Client: A proline juts from a loop of my target, a bacterial PAAR domain-containing protein, into the cleft between the heavy and light chains of an antibody Fv.

The target sequence is: MPGTVLHTGTIASCPHGGILTVVKTTSPRVSVSYMPVAVLTDQGLVAGCAFTLPDGKPQPCVTTRWIAAATRIRVNGQPVLINPVTALCLSAEQIPGGPPIIAASQSRVMGT

The starting Fv is: VH: QVQLQQSGPDVVRPGVSVKISCKGSGYTFTNNFMHWVKQSHAKSLEWIGVIRPSKGKTKYNQKFKGKAAITVDKSSSTAYLELARLTSEDSAIYYCASEDYRNGDVYWGQGTSVTVSS VL: DIVLTQSPATLSVTPGDSVSLSCRASQTVHMELHWYQQKSHESPRLLIKYASKLASGIPSRFSGSGSGTDFTLSINSVETEDFGMYFCQQNYRNPYTFGAGTKLELK

Backbone model:
Amino acid sequence: MPGTVLHTGTIASCPHGGILTVVKTTSPRVSVSYMPVAVLTDQGLVAGCAFTLPDGKPQPCVTTRWIAAATRIRVNGQPVLINPVTALCLSAEQIPGGPPIIAASQSRVMGT
Amino acid sequence: QVQLQQSGPDVVRPGVSVKISCKGSGYTFTNNFMHWVKQSHAKSLEWIGVIRPSKGKTKYNQKFKGKAAITVDKSSSTAYLELARLTSEDSAIYYCASEDYRNGDVYWGQGTSVTVSS
Amino acid sequence: DIVLTQSPATLSVTPGDSVSLSCRASQTVHMELHWYQQKSHESPRLLIKYASKLASGIPSRFSGSGSGTDFTLSINSVETEDFGMYFCQQNYRNPYTFGAGTKLELK
């Protein structure tokens, strides 16, 4: 399956229903569907996760760690994130709570 | 390579208890949750409960409280399911399952048949 | 308890057919819905985790979709080794629950 480029408008979540937002850490230079393209160094923020471990201990997801990205496509020297992405959703204590779930993204050239 | 080896089948009389073992290997035993699942027939899988081996903390399906007791022996990397006061309704295959909650991987034992016979 | 309703109960197919299996939850489980295969005399085998992520070692002809309450397992071009039982399972709320399964069998 060809990879889908991630960007700041990508619809994503943690596995527990928290909303994942891609936040750029550098000035954007490349866009998909008028949204800046996500790179390996960008931050994933998770809001609204209420995850608990099987024993009932709370462990909500708050951030992501991006592990693998495109090998041949770079923006500002950083690899571009392409779905399927290898990543983890992490608690405030940096404990993994499962992978992010990326909804299918639309990519198109927008004319005016 | 994760492996879960369960104890062999049991045929027992009503009213007694049985204790099933599940020995884990190929992973750090205390990093995963250990679950137990009952299968009465091909379409009936029921979650019994779970233990966190590092802490010994358990959670049970309310249906199995008073019937099932889950324990671990960390030194032998072995989890146990004890079933009390057996009836014919307890006849089933019992599985242990090791869950790595951080990536969602789940590995299953081969199952242990318990037959309650009068 | 969250009830998972699978349909159909039985699917009779010929190798090479593409099929879809349904799982509906009585309340939202978000993405905490997983799919298992169980062949005769075997333990369950994880196929799909978190609704759509292919488990390690599972052929790409298997895929999953859905979120919340409606979920689908798809098999593109069924092979003879695919016959058996398929279960959905949720781990969002205690007690964790399984569907009653769909039997995939040779027509």
């Amino acid at each position: 399956m060809p990879g889908t480029v991630l960007h700041t408008g990508t619809i994503a979540s943690c596995p527990h229903g928290g909303i994942l937002t891609v936040v750029k850490t550098t000035s954007p230079r490349v866009s998909v569907s008028y949204m800046p393209v996500a790179v390996l160094t960008d931050q994933g923020l998770v809001a609204g996760c209420a995850f608990t471990l099987p024993d009932g201990k709370p462990q909500p997801c708050v951030t992501t760690r991006w592990i693998a990205a495109a090998t041949r496509i770079r923006v500002n020297g950083q690899p571009v994130l392409i779905n399927p992405v290898t990543a983890l959703c992490l608690s405030a204590e940096q404990i993994p709570g499962g992978p992010p779930i990326i909804a299918a993204s639309q990519s198109r050239v927008m004319g005016t | 390579q994760v492996q879960l080896q369960q104890s062999g089948p049991d045929v027992v009389r009503p009213g007694v208890s049985v204790k099933i073992s599940c020995k884990g290997s190929g992973y750090t035993f205390t990093n995963n949750f250990m679950h137990w699942v009952k299968q009465s027939h091909a379409k009936s899988l029921e979650w019994i409960g779970v233990i966190r081996p590092s802490k010994g903390k358990t959670k049970y399906n309310q249906k199995f409280k008073g019937k099932a007791a889950i324990t671990v022996d960390k030194s032998s990397s072995t989890a146990y399911l004890e079933l009390a006061r057996l009836t014919s309704e307890d006849s089933a295959i019992y599985y242990c399952a090791s869950e790595d909650y951080r990536n969602g991987d789940v590995y299953w034992g081969q199952g242990t048949s318990v037959t309650v016979s009068s | 308890d969250i009830v998972l309703t699978q349909s159909p109960a039985t699917l009779s197919v010929t190798p090479g057919d593409s099929v879809s299996l349904s799982c509906r939850a009585s309340q939202t489980v978000h993405m905490e819905l997983h799919w298992y295969q169980q062949k005769s005399h075997e333990s369950p085998r994880l196929l799909i985790k978190y609704a759509s992520k292919l488990a390690s070692g599972i052929p790409s002809r298997f895929s999953g979709s859905g979120s919340g309450t409606d979920f689908t397992l798809s098999i593109n071009s069924v092979e003879t080794e695919d016959f058996g039982m398929y279960f959905c399972q949720q781990n969002y709320r205690n007690p964790y629950t399984f569907g009653a399964g769909t039997k995939l069998e040779l027509k």

Consultant: That is target Pro54, numbering sequentially along each chain. The heavy chain surrounds its loop, the light chain covers target Pro15 and His16, and both reach the target stretch from Pro96 to Ile101. All structures and binding changes here come from computer prediction, not laboratory measurement.

Client: Each trial modifies the best design so far, the template. The first is light M31Y, in CDR-L1, where methionine lies against target Pro15 and Ile101 and forms a backbone hydrogen bond with that proline.

Consultant: It ranks higher and becomes the template. Tyrosine keeps the same contacts, so they alone don't explain the gain; its ring may fit this nonpolar patch better.

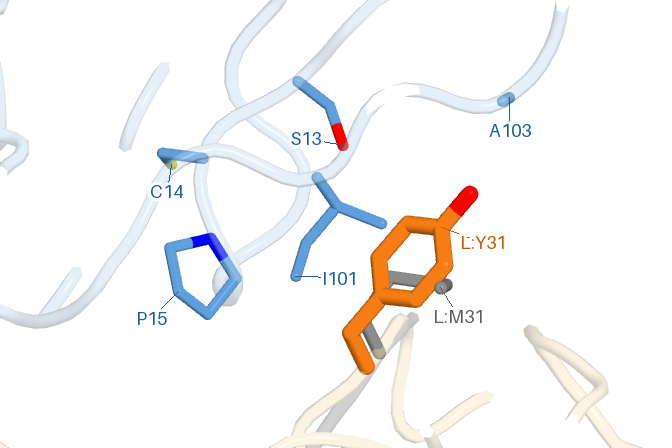
Light M31Y near target Pro15 and Ile101, with the old side chain gray, the new one orange and target residues blue. The close-ups each come from a single predicted structure, whose polar contacts are dashed; the description keeps to bonds found in a majority of the models.

Client: What about heavy F33R? This CDR-H1 phenylalanine rests on target Leu53, Pro54 and Asp55.

Consultant: The calculation strongly disfavors it, and no reliable binding arrangement emerges. Although target Asp55 is nearby, a flexible, charged chain probably cannot replace the ring's packing.

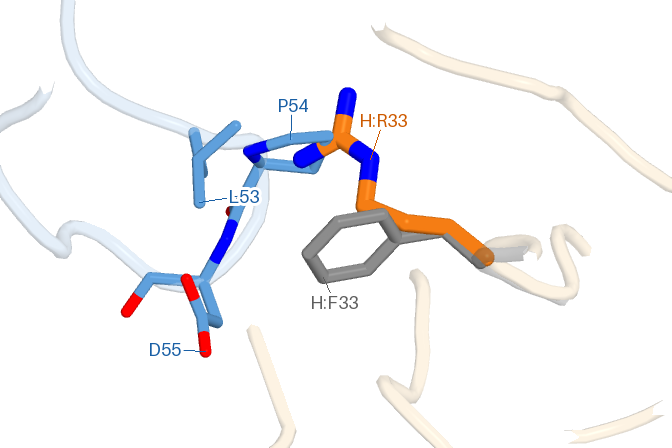
Heavy F33R, overlaid on the earlier design's pose, with target Leu53, Pro54 and Asp55.

Client: Heavy V50Y changes a CDR-H2 valine that touches target Pro54.

Consultant: Computed binding goes down sharply, and the antibody cannot be placed with confidence. Tyrosine is probably too large for the space beside the proline.

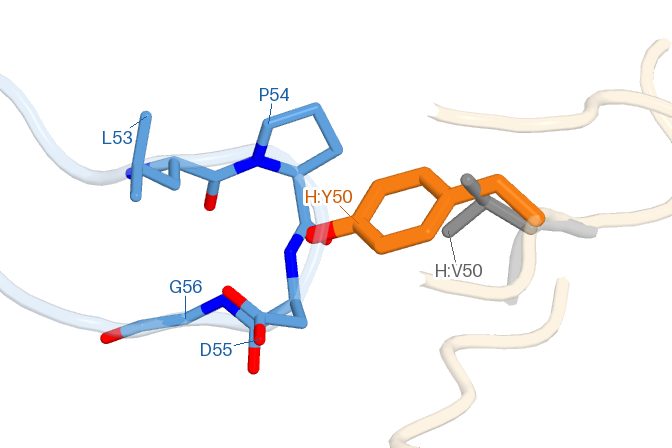
Heavy V50Y, overlaid on the earlier design's pose, with target Leu53 through Gly56.

Client: And heavy R102L, in CDR-H3? Arginine leans on target Pro96, and its backbone hydrogen-bonds to that of target Gly98.

Consultant: It underperforms in silico. Leucine still meets the proline but loses the hydrogen bond, perhaps because the loop shifts. Elsewhere, light Glu32 gains a hydrogen bond to target His16, while heavy Arg52 nears the like-charged target Lys57.

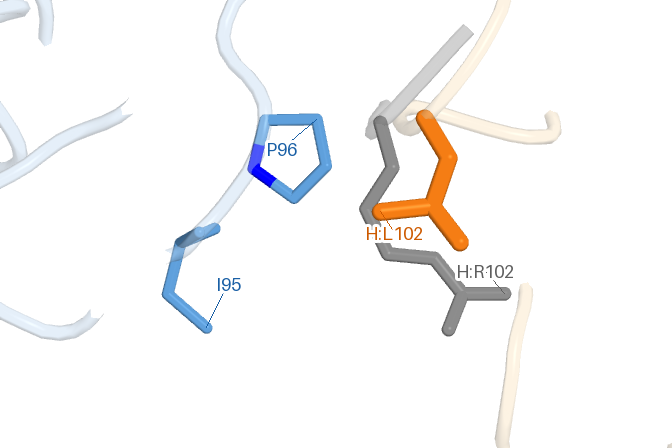
Heavy R102L beside target Ile95 and Pro96.

Client: Light Y50T replaces the CDR-L2 tyrosine lying across target Pro15, Gly98 and Pro99.

Consultant: That is predicted to be very harmful, leaving no trustworthy pose. Aromatic rings stack well on prolines, and threonine is probably too short to span this surface.

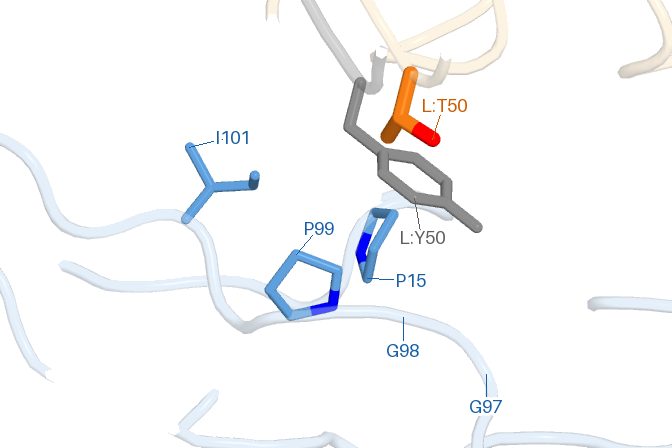
Light Y50T with target Pro15, Gly98 and Pro99.

Client: How does light Y96M fare? This CDR-L3 tyrosine contacts target Pro54.

Consultant: It ranks lower. Methionine makes no lasting contact, suggesting that the ring helps seat the proline. Hydrogen bonds also rearrange: heavy Lys57 and Arg102 lose theirs to the target, while light Glu32 and Asn94 gain new ones.

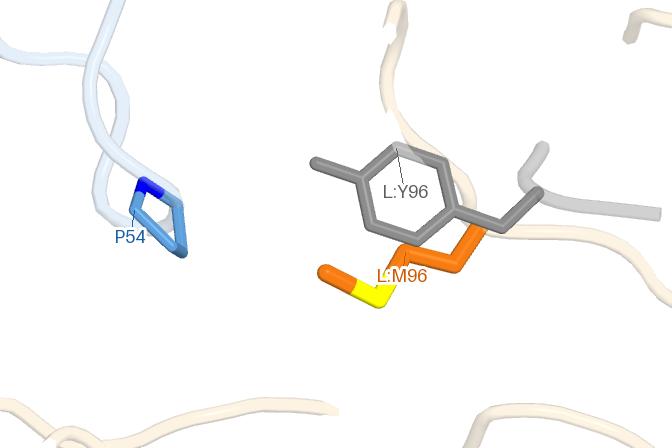
Light Y96M next to target Pro54.

Client: Heavy F33H puts a different ring where phenylalanine meets target Leu53, Pro54 and Asp55.

Consultant: It underperforms badly in silico, with no dependable pose. Histidine is smaller and more polar, so aromatic character alone seems insufficient.

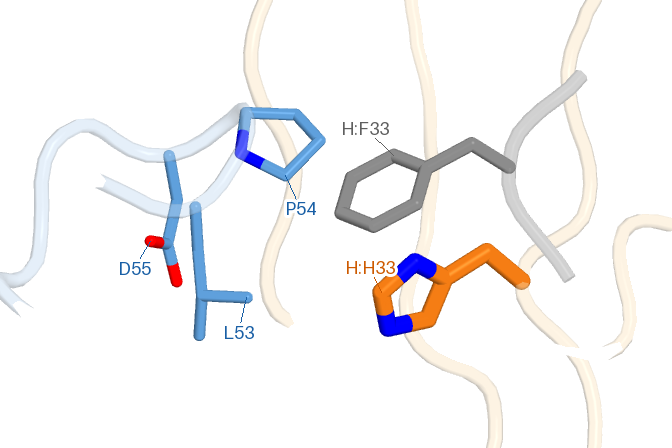
Heavy F33H with target Leu53, Pro54 and Asp55.

Client: Heavy N103Y alters a CDR-H3 asparagine that has no consistent contact with the target.

Consultant: Computed binding goes up, and the mutation joins light M31Y in the template. Tyrosine reaches target Leu88, probably adding useful nonpolar packing, even though heavy Arg52 now sits close to the positive target Lys57.

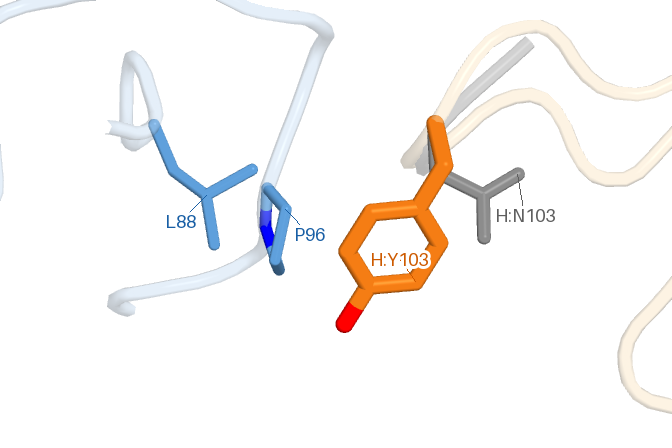
Heavy N103Y near target Leu88 and Pro96.

Client: Light E32K reverses a charge in CDR-L1, where glutamate rests against target His16.

Consultant: This is favored by the calculation and carried forward too. Lysine lies along both target Pro15 and His16, while heavy Tyr101 gains contact with target Phe51 and a hydrogen bond to target Gln59. The lysine forms no salt bridge, so its long hydrocarbon stem may be what helps.

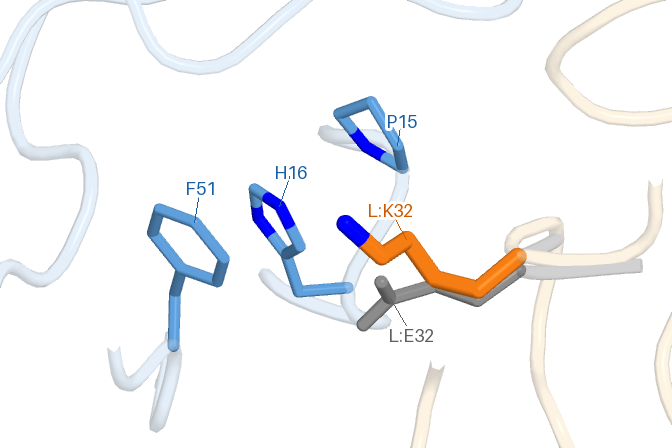
Light E32K with target Pro15, His16 and Phe51.

Client: Light Y50F removes the hydroxyl from the ring covering target Pro15, Gly98 and Pro99.

Consultant: It is predicted to be harmless but no improvement, so the template keeps tyrosine. Phenylalanine covers the same residues, and light Asn94 gains a hydrogen bond to the backbone of target Pro54. Taken with the threonine result, this suggests that the ring is what counts.

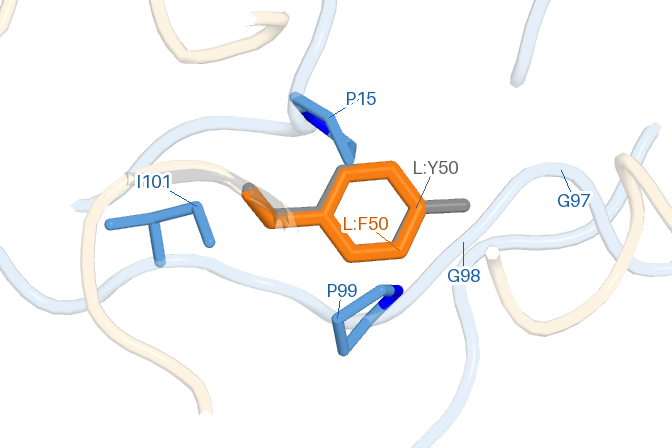
Light Y50F with target Pro15, Gly98 and Pro99.

Client: What of heavy F33I, with an aliphatic side chain replacing the ring on target Leu53, Pro54 and Asp55?

Consultant: It ranks far lower. Isoleucine touches only the proline, and heavy Arg52 and Lys57 lose some of their hold on target Asp55. A branched chain apparently cannot support this loop as a flat ring does.

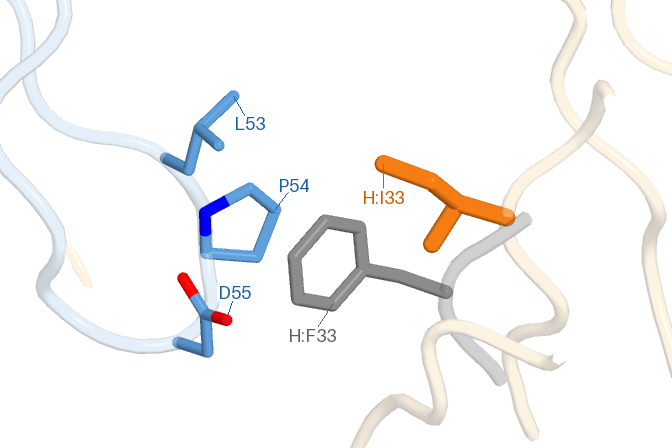
Heavy F33I beside target Leu53, Pro54 and Asp55.

Client: Light Y31K exchanges the tyrosine now sitting on target Pro15 and Ile101.

Consultant: Computed binding drops steeply. Lysine retains those contacts and the backbone hydrogen bond, although heavy Tyr101 parts from target Phe51 and Gln59. The local contacts don't explain the drop, but a charge may be unwelcome on a patch that accepts methionine and tyrosine.

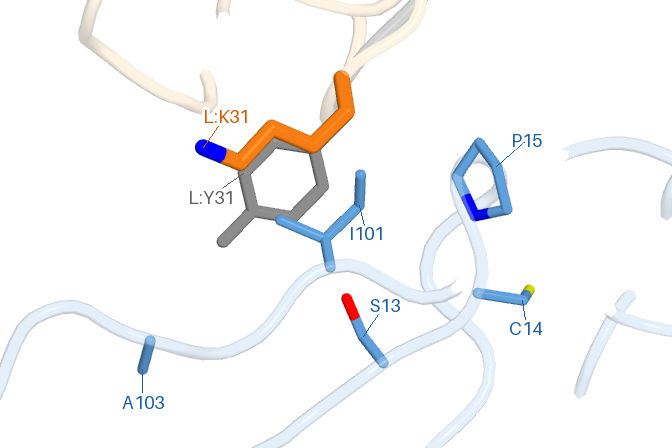
Light Y31K near target Pro15 and Ile101.

Client: And heavy Y103K? In the current template, that tyrosine touches target Leu88 and Pro96.

Consultant: The calculation disfavors it. Lysine finds no stable partner, and neighboring heavy Tyr101 and Arg102 lose contacts too. Like the original asparagine, it probably lacks the broad nonpolar face this spot suits.

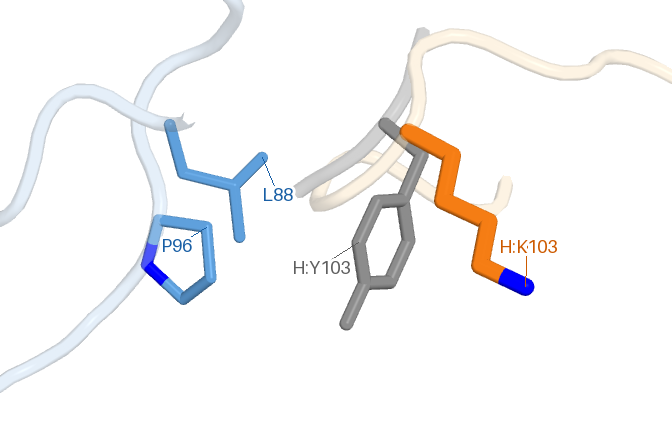
Heavy Y103K near target Leu88 and Pro96.

Client: Heavy Y101S shrinks a CDR-H3 tyrosine that contacts target Phe51, Leu53 and Ile95 and hydrogen-bonds to target Gln59.

Consultant: The ranking is essentially unchanged, and the template stays. Serine only grazes target Leu53, Pro54, Pro96 and Gly97. The contacts don't account for this tolerance; the tyrosine seemingly contributes less than its appearance suggests.

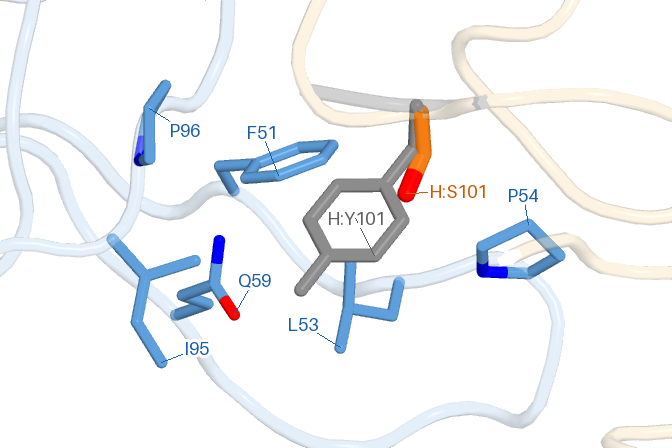
Heavy Y101S with target Phe51, Leu53, Gln59 and Ile95.

Client: Heavy K59Y changes a CDR-H2 lysine that lies against target Asp55.

Consultant: It underperforms in silico. Tyrosine touches target Pro54 and Asp55, and the light chain gains contacts with target His16, but heavy Phe33 loses its packing on the target loop. The new ring may be displacing a more valuable interaction.

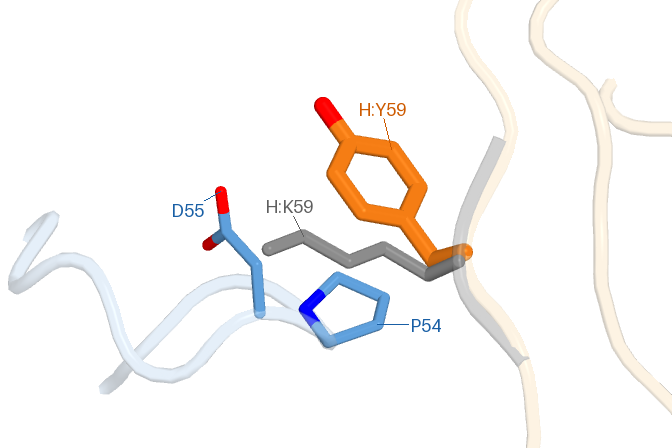
Heavy K59Y, with the old binder overlaid on the new pose, beside target Pro54 and Asp55.

Client: How about heavy F33L, putting leucine where phenylalanine covers target Leu53, Pro54 and Asp55?

Consultant: It is predicted to be very harmful. Leucine holds only the proline, and heavy Lys57 and Tyr101 lose contacts as well. All the replacements tried here point toward a need for a large, flat, nonpolar side chain.

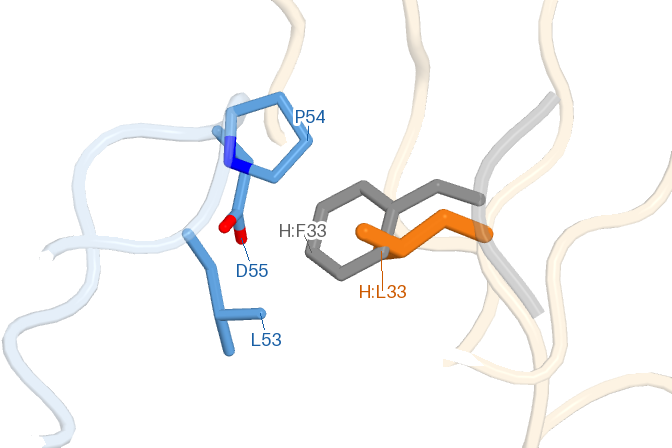
Heavy F33L with target Leu53, Pro54 and Asp55.

Client: Heavy Y101A leaves a methyl group in place of the tyrosine that meets target Phe51, Leu53, Gln59 and Ile95.

Consultant: Computed binding holds about level, and the template is unchanged. Alanine, like serine, just brushes the target, supporting the inference that this ring is dispensable.

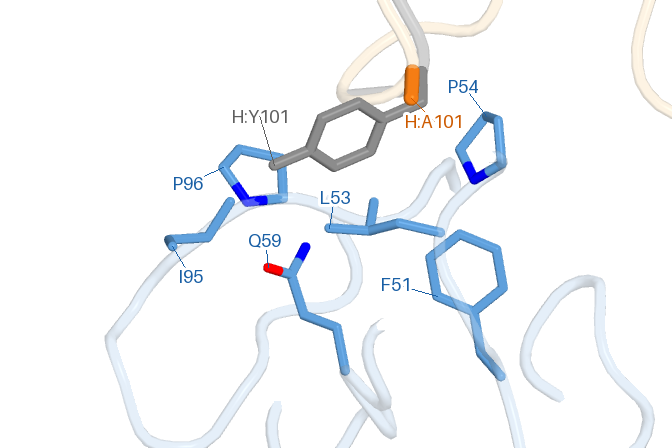
Heavy Y101A with target Phe51, Leu53, Gln59 and Ile95.

Client: Which design comes out best overall?

Consultant: The one combining light M31Y, heavy N103Y and light E32K. It ranks far above the start, and its interface is predicted with confidence.

Its sequence is: VH: QVQLQQSGPDVVRPGVSVKISCKGSGYTFTNNFMHWVKQSHAKSLEWIGVIRPSKGKTKYNQKFKGKAAITVDKSSSTAYLELARLTSEDSAIYYCASEDYRYGDVYWGQGTSVTVSS VL: DIVLTQSPATLSVTPGDSVSLSCRASQTVHYKLHWYQQKSHESPRLLIKYASKLASGIPSRFSGSGSGTDFTLSINSVETEDFGMYFCQQNYRNPYTFGAGTKLELK

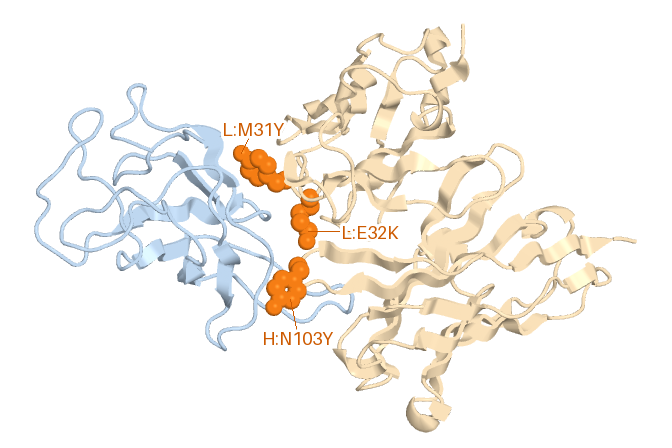
The whole final complex, with the target pale blue, the binder pale orange and side chains that differ from the start as orange spheres.

Client: So what does this target want from a binder?

Consultant: The predictions favor aromatic rings against its proline-rich loops. Around target Pro54, they prefer phenylalanine at heavy 33, tyrosine at light 96 and a compact valine at heavy 50. Heavy Arg52 forms a salt bridge with target Asp55, with heavy Lys57 and Lys59 alongside.

Around target Pro15, they favor tyrosine at light 31, lysine over glutamate at light 32, and either tyrosine or phenylalanine at light 50. Near target Leu88 and Pro96, they prefer tyrosine at heavy 103 and arginine over leucine at heavy 102, while heavy 101 tolerates small residues.

The changes to avoid, by these calculations, are replacing heavy Phe33, putting a bulky ring at heavy 50 or 59, removing the rings at light 50 or 96, and placing lysine against the nonpolar patches facing light 31 and heavy 103.